# Antibody Fv variants against an Ignavibacteria methyltransferase

The target is methylated-DNA--protein-cysteine methyltransferase from Ignavibacteria bacterium. All structures and binding outcomes below are computed predictions; none comes from an assay.

Target sequence: MIVNSLTHFVRTIHTPIGVLRIACTEQHIVSLDWNVVSPDEGASHHPLLLQAEHQLLEYIDGTRWAFDLPLEPKGTEFQKKVWTELVNIPAGETRTYTDIAVKVGGREKTRAVGTAIGQNPILIFIPCHRVIGRDGKLTGYAGGLHHKRWLLQHEDPMFH

Starting antibody Fv, the first baseline, numbered sequentially along each chain: VH: QVQLVQSGAEVKKPGASVKVSCKASGYTITREYIHWVRQAPGQRLEWMGDINLDSGYIGYNQKFKGRVTITRDTSASTAYMELSSLRSEDTAVYYCARWDGLKSISWGQGTLVTVSS VL: DIVMTQSPLSLPVTPGEPASISCRSRQSLNDEDYYYLFAWYLQKPGQSPQLLIYKTSERASGVPDRFSGSGSGTDFTLKISRVEAEDVGVYYCFQVLGNIRTFGGGTKLEIK

## 1. Light-chain Y34G and F94I

With light-chain Y34G and F94I together, the association of this binder with the target is predicted to deteriorate sharply, so the baseline is unchanged. In the baseline, Y34 in CDR-L1 lies against the target's G136 and K137, and its backbone hydrogen-bonds to R149. F94 in CDR-L3 rests on F159. The model can't place the variant reliably, so its new contacts are unknown. Glycine has no side chain to cover K137, which may contribute, but the two replacements were not separated and neither can be blamed alone.

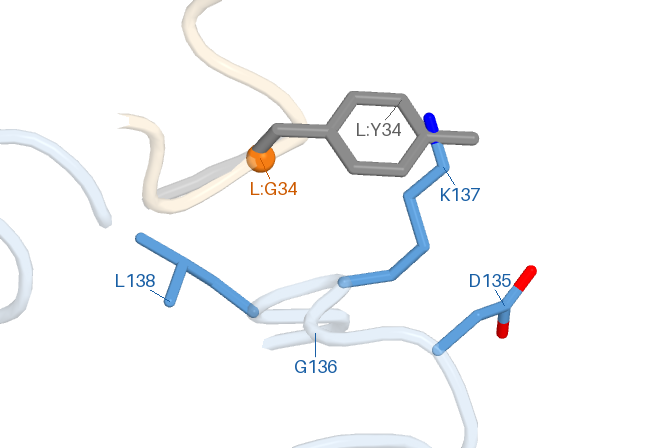
Close-up of light-chain Y34G, with the old side chain in gray, the new one in orange and the target's D135, G136, K137 and L138 in blue. Each close-up shows one of several predicted models, with close polar atoms joined by dashes; the text goes by what most predictions agree on, which may be fewer bonds.

## 2. Light-chain L37P

The light-chain L37P variant is predicted to bind the target worse, and the baseline stays. L37, in CDR-L1, lays a nonpolar side chain against the target's Q153, D156 and F159. The replacement leaves no dependable model of the complex, so what P37 would touch is unclear. Proline restricts the backbone, and a likely inference is that this loop tolerates that poorly.

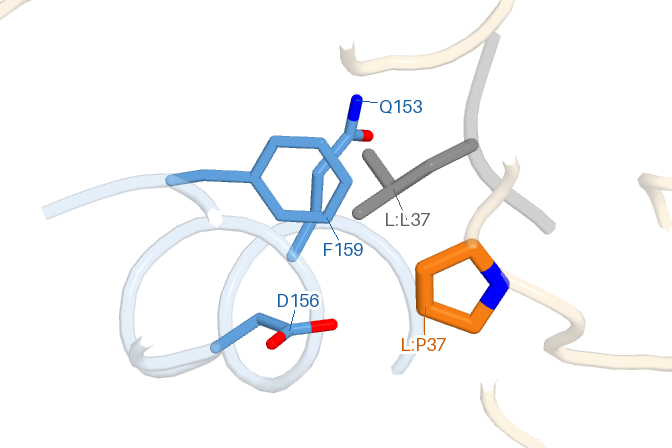
Close-up of light-chain L37P beside the target's Q153, D156 and F159.

## 3. Light-chain Y36T

Predicted binding strength for the light-chain Y36T variant is lower than for the baseline, which is kept. Y36, also in CDR-L1, stacks its side chain against the target's R149, while its backbone hydrogen-bonds to Q153. Again the variant's position on the target is too uncertain to read contacts from. Threonine is much smaller and not aromatic, so it probably covers less of R149.

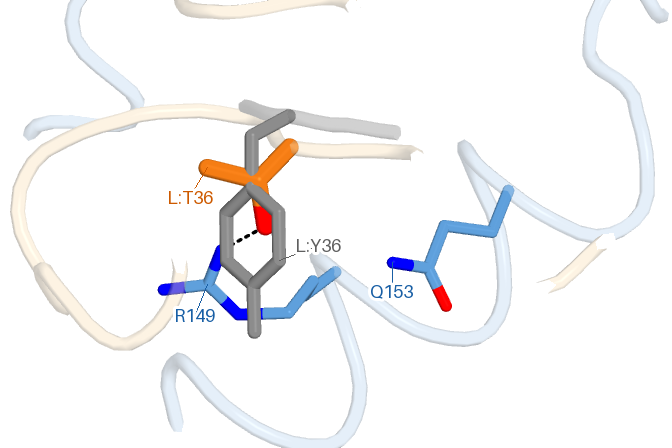
Close-up of light-chain Y36T beside the target's R149 and Q153.

## 4. Heavy-chain Y33L and light-chain D33E

With heavy-chain Y33L and light-chain D33E together, the association is predicted to improve greatly, and this variant becomes the new baseline. In CDR-H1, Y33 hydrogen-bonds to the target's E93 and touches P157; L33 only grazes G92 and D156. In CDR-L1, E33 keeps D33's contact with K137 and its backbone pairing with L138, and adds a salt bridge to K137.

The binder also shifts on the target. Heavy-chain D50 gains a hydrogen bond to H160, while heavy-chain R31 loses one to the backbone of A91. The new salt bridge, a pairing of opposite charges, is the most visible candidate for the gain, but the two replacements were never tested apart.

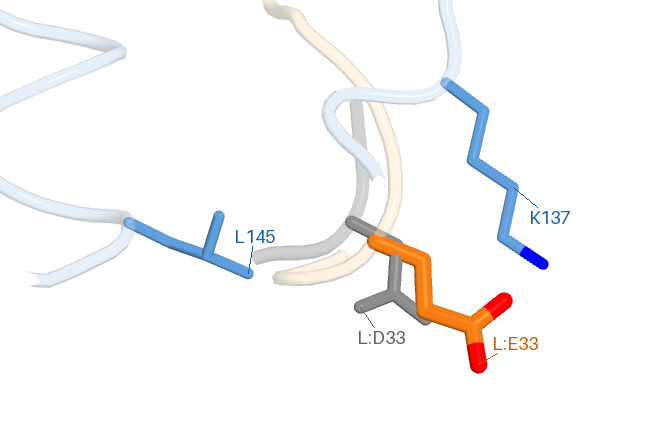
Close-up of light-chain D33E beside the target's K137 and L145.

## 5. Heavy-chain W99Q

The heavy-chain W99Q variant is predicted to bind the target far worse, so the baseline stands. W99, in CDR-H3, covers the target's D156 and P157; Q99 reaches H160 instead. Heavy-chain D50 loses its hydrogen bond to H160, and light-chain R101 loses one to the backbone of F159. The likely reason is that a polar amide is a poor substitute for a large nonpolar surface here.

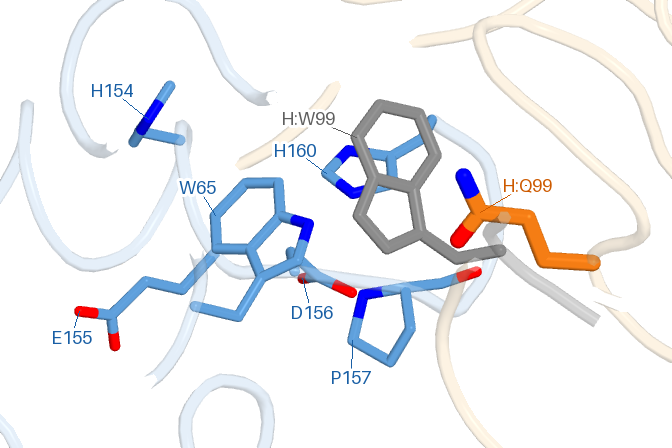
Close-up of heavy-chain W99Q beside the target's W65, H154, E155, D156, P157 and H160.

## 6. Heavy-chain E32Y

Predicted binding strength for the heavy-chain E32Y variant is higher than for the baseline, and the replacement is carried forward. The contacts don't explain this. Neither E32 nor Y32, in CDR-H1, has a lasting contact with the target, and two heavy-chain hydrogen bonds disappear: D50 to H160 and S55 to E93. One tentative inference is that removing a negative charge in the neighborhood of the target's acidic E93 eases repulsion.

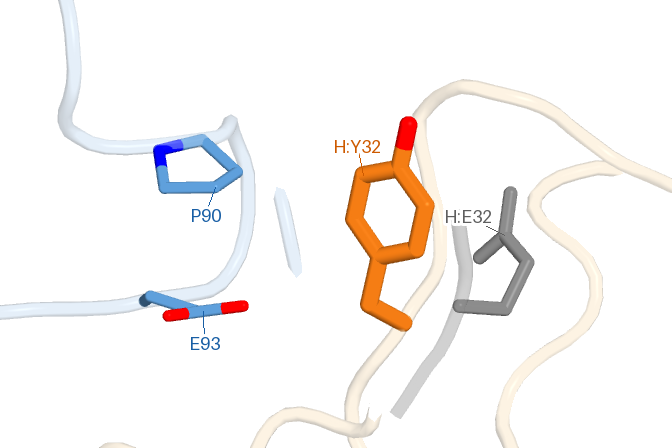
Close-up of heavy-chain E32Y beside the target's P90 and E93.

## 7. Light-chain F94T

With light-chain F94T, the association is predicted to deteriorate badly, and the baseline is retained. F94, in CDR-L3, sits against the target's M158 and F159, whereas T94 has no lasting contact. The binder shifts, and heavy-chain W99 moves from D156 to M158 without rescuing the prediction. Threonine is small and partly polar, so it probably can't replace the nonpolar cover that phenylalanine gives these two residues.

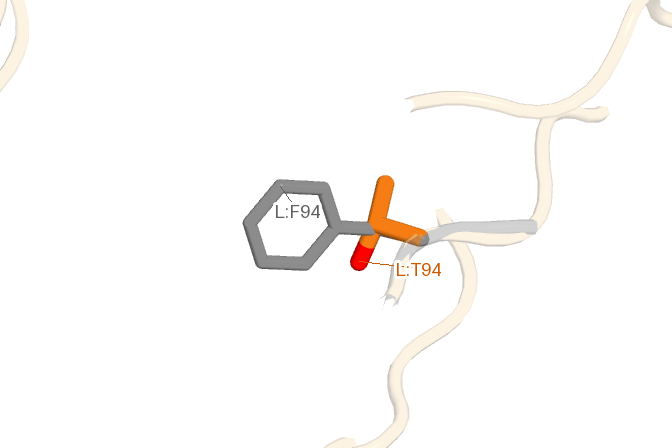
Close-up of light-chain F94T, with the old binder laid onto the new pose and no target residue close enough to be drawn.

## 8. Heavy-chain L33D and light-chain L37E

The variant with heavy-chain L33D and light-chain L37E is predicted to bind the target far worse, leaving the baseline in place. Heavy-chain L33 lightly touches the target's G92, E93 and D156, and light-chain L37 lies against Q153 and P157. The model gives no trustworthy arrangement for the variant. Both replacements put a negative charge where a nonpolar side chain was, and D33 would do so close to the acidic E93 and D156, so repulsion is a reasonable inference. The pair doesn't show how much each contributes.

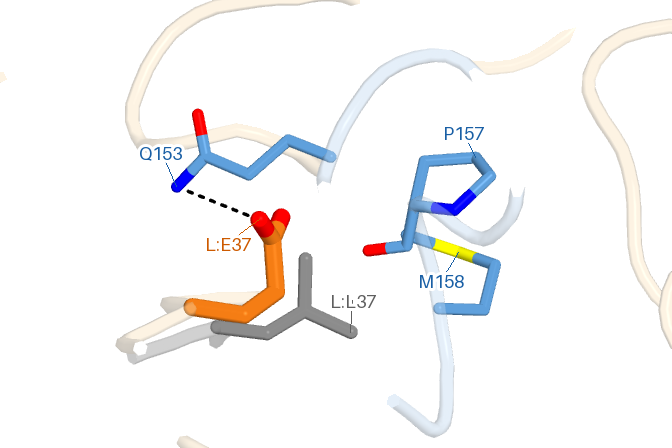
Close-up of light-chain L37E beside the target's Q153, P157 and M158.

## 9. Heavy-chain Y32F

Predicted binding strength for the heavy-chain Y32F variant is level with the baseline, so Y32 is kept. Y32 has no lasting contact, but F32 settles against the target's W65, A91 and G92. Heavy-chain Y57 gains a hydrogen bond to the backbone of T94 but loses one to the target's D99, and R31 loses one to the backbone of E155. These gains and losses may roughly cancel.

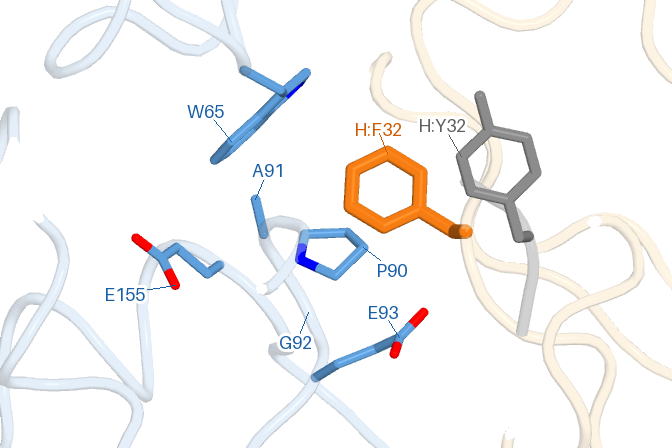
Close-up of heavy-chain Y32F beside the target's W65, P90, A91, G92, E93 and E155.

## 10. Heavy-chain W99V

With heavy-chain W99V, the association is predicted to hold at about the same level, and the baseline keeps W99. The tryptophan lies against the target's D156 and P157; V99 makes only slight contact with D156, P157 and M158. Valine is far smaller but still nonpolar, which may be why it is tolerated where glutamine was not.

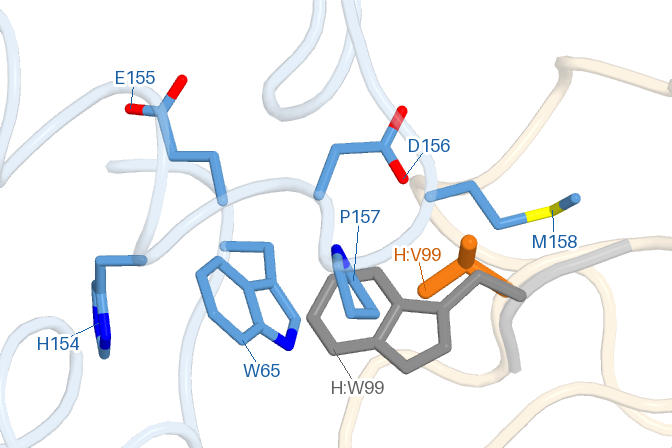
Close-up of heavy-chain W99V beside the target's W65, H154, E155, D156, P157 and M158.

## 11. Heavy-chain L33F

The heavy-chain L33F variant is predicted to bind the target better and becomes the new baseline. L33 made only slight contact with the target's G92, E93 and D156. F33 presses against G92 and P157, and its backbone pairs with that of H160. The binder shifts, and heavy-chain H35 gains a hydrogen bond to the backbone of P157 as S55 gains one to E93. R31 loses its contacts with W65 and the backbone of E155. The larger aromatic side chain probably fills this spot better than leucine.

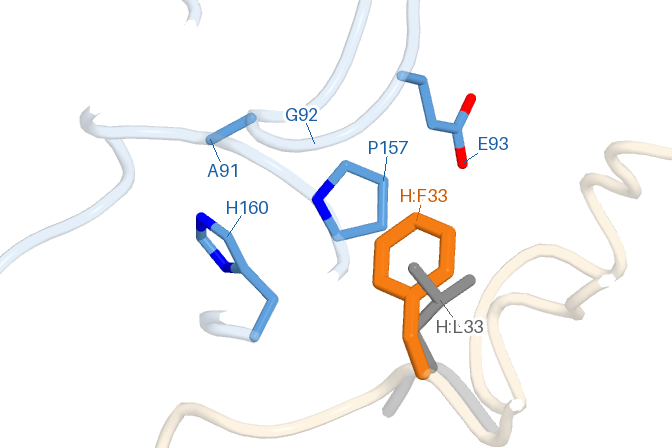
Close-up of heavy-chain L33F, with the old binder laid onto the new pose, beside the target's A91, G92, E93, P157 and H160.

## 12. Heavy-chain L102P and light-chain N30D

Predicted binding strength for the variant with heavy-chain L102P and light-chain N30D is lower than for the baseline, which is unchanged. Neither L102, in CDR-H3, nor N30, in CDR-L1, has a lasting contact. P102 brushes the target's G62 and T63, and D30 still touches nothing. Elsewhere, the backbone pairing of heavy-chain F33 with H160 is lost, as is light-chain Y41's contact with M158. Those losses may matter, but the effects of the two replacements can't be separated.

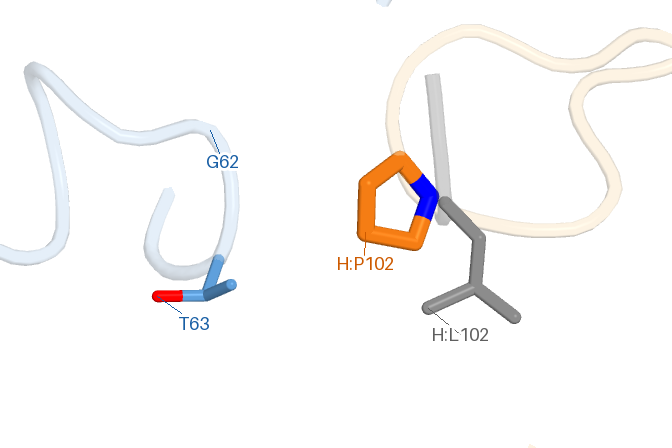
Close-up of heavy-chain L102P, with the old binder laid onto the new pose, beside the target's G62 and T63.

## 13. Heavy-chain W99Q and light-chain E58N

With heavy-chain W99Q and light-chain E58N, the association is predicted to deteriorate severely, and the baseline remains. W99 now covers the target's M158, F159 and H160, while Q99 keeps only H160. Position 58, in CDR-L2, has no lasting contact before or after. Heavy-chain F33 and H35 also lose their hydrogen bonds to H160 and P157. W99Q alone was predicted to do similar harm in an earlier baseline, again suggesting that a polar side chain is unsuited here; any share due to E58N is unknown.

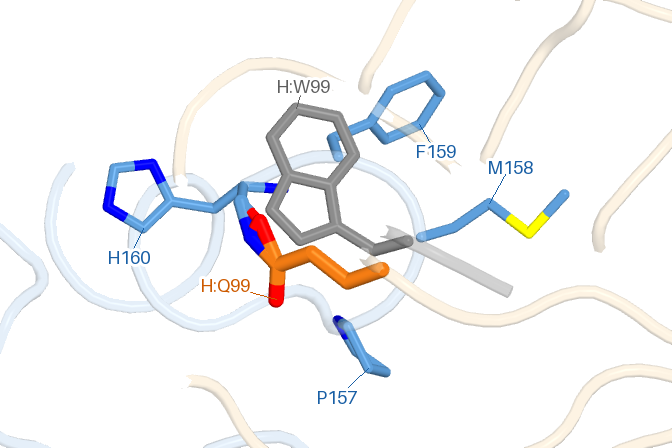
Close-up of heavy-chain W99Q beside the target's P157, M158, F159 and H160.

## 14. Heavy-chain I29S

The heavy-chain I29S variant is predicted to bind the target about as well, and the baseline keeps I29. Neither side chain at this CDR-H1 position has a lasting contact with the target. Light-chain Y41 loses its contact with M158, apparently at little cost. With no direct role at the interface, position 29 can probably accept the change in polarity.

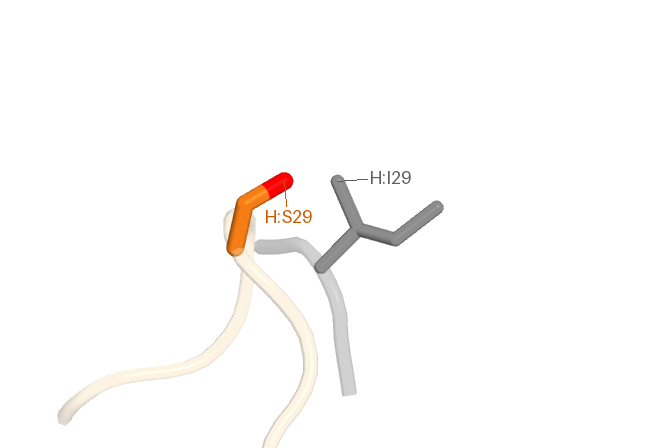
Close-up of heavy-chain I29S, with the old binder laid onto the new pose and no target residue close enough to be drawn.

## The overall best

The best design is the variant from trial 11, predicted to bind far better than the start. It carries heavy-chain E32Y and Y33F and light-chain D33E.

Final sequence: VH: QVQLVQSGAEVKKPGASVKVSCKASGYTITRYFIHWVRQAPGQRLEWMGDINLDSGYIGYNQKFKGRVTITRDTSASTAYMELSSLRSEDTAVYYCARWDGLKSISWGQGTLVTVSS VL: DIVMTQSPLSLPVTPGEPASISCRSRQSLNDEEYYYLFAWYLQKPGQSPQLLIYKTSERASGVPDRFSGSGSGTDFTLKISRVEAEDVGVYYCFQVLGNIRTFGGGTKLEIK

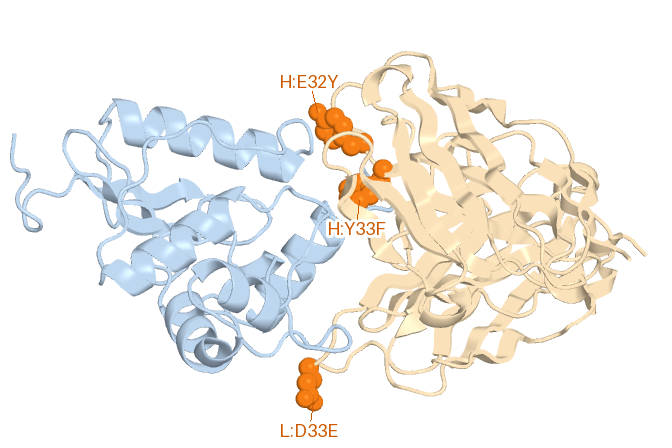
The whole final complex, with the target in pale blue, the binder in pale orange and the side chains that differ from the start as orange spheres.

## What this target wants from a binder

The predictions favor nonpolar cover over the target's tail, from P157 to H160. Light-chain 94 favors phenylalanine over threonine. Heavy-chain 99 accepts tryptophan or valine but not glutamine. Light-chain 37 favors leucine; proline is worse, and glutamate failed only in a pair.

Heavy-chain 33 favors phenylalanine over leucine, beside G92 and P157. Aspartate there also failed only in a pair, but acidic side chains near E93 and D156 look risky. At neighboring heavy-chain 32, tyrosine is favored over glutamate, and phenylalanine does as well as tyrosine.

On the other side of the interface, light-chain 36 favors tyrosine against R149. Light-chain 33 appears to suit glutamate, which can pair with K137, though its benefit was never isolated from a heavy-chain change. Light-chain R101, in a salt bridge with D156, was never varied, so keeping it is the cautious choice.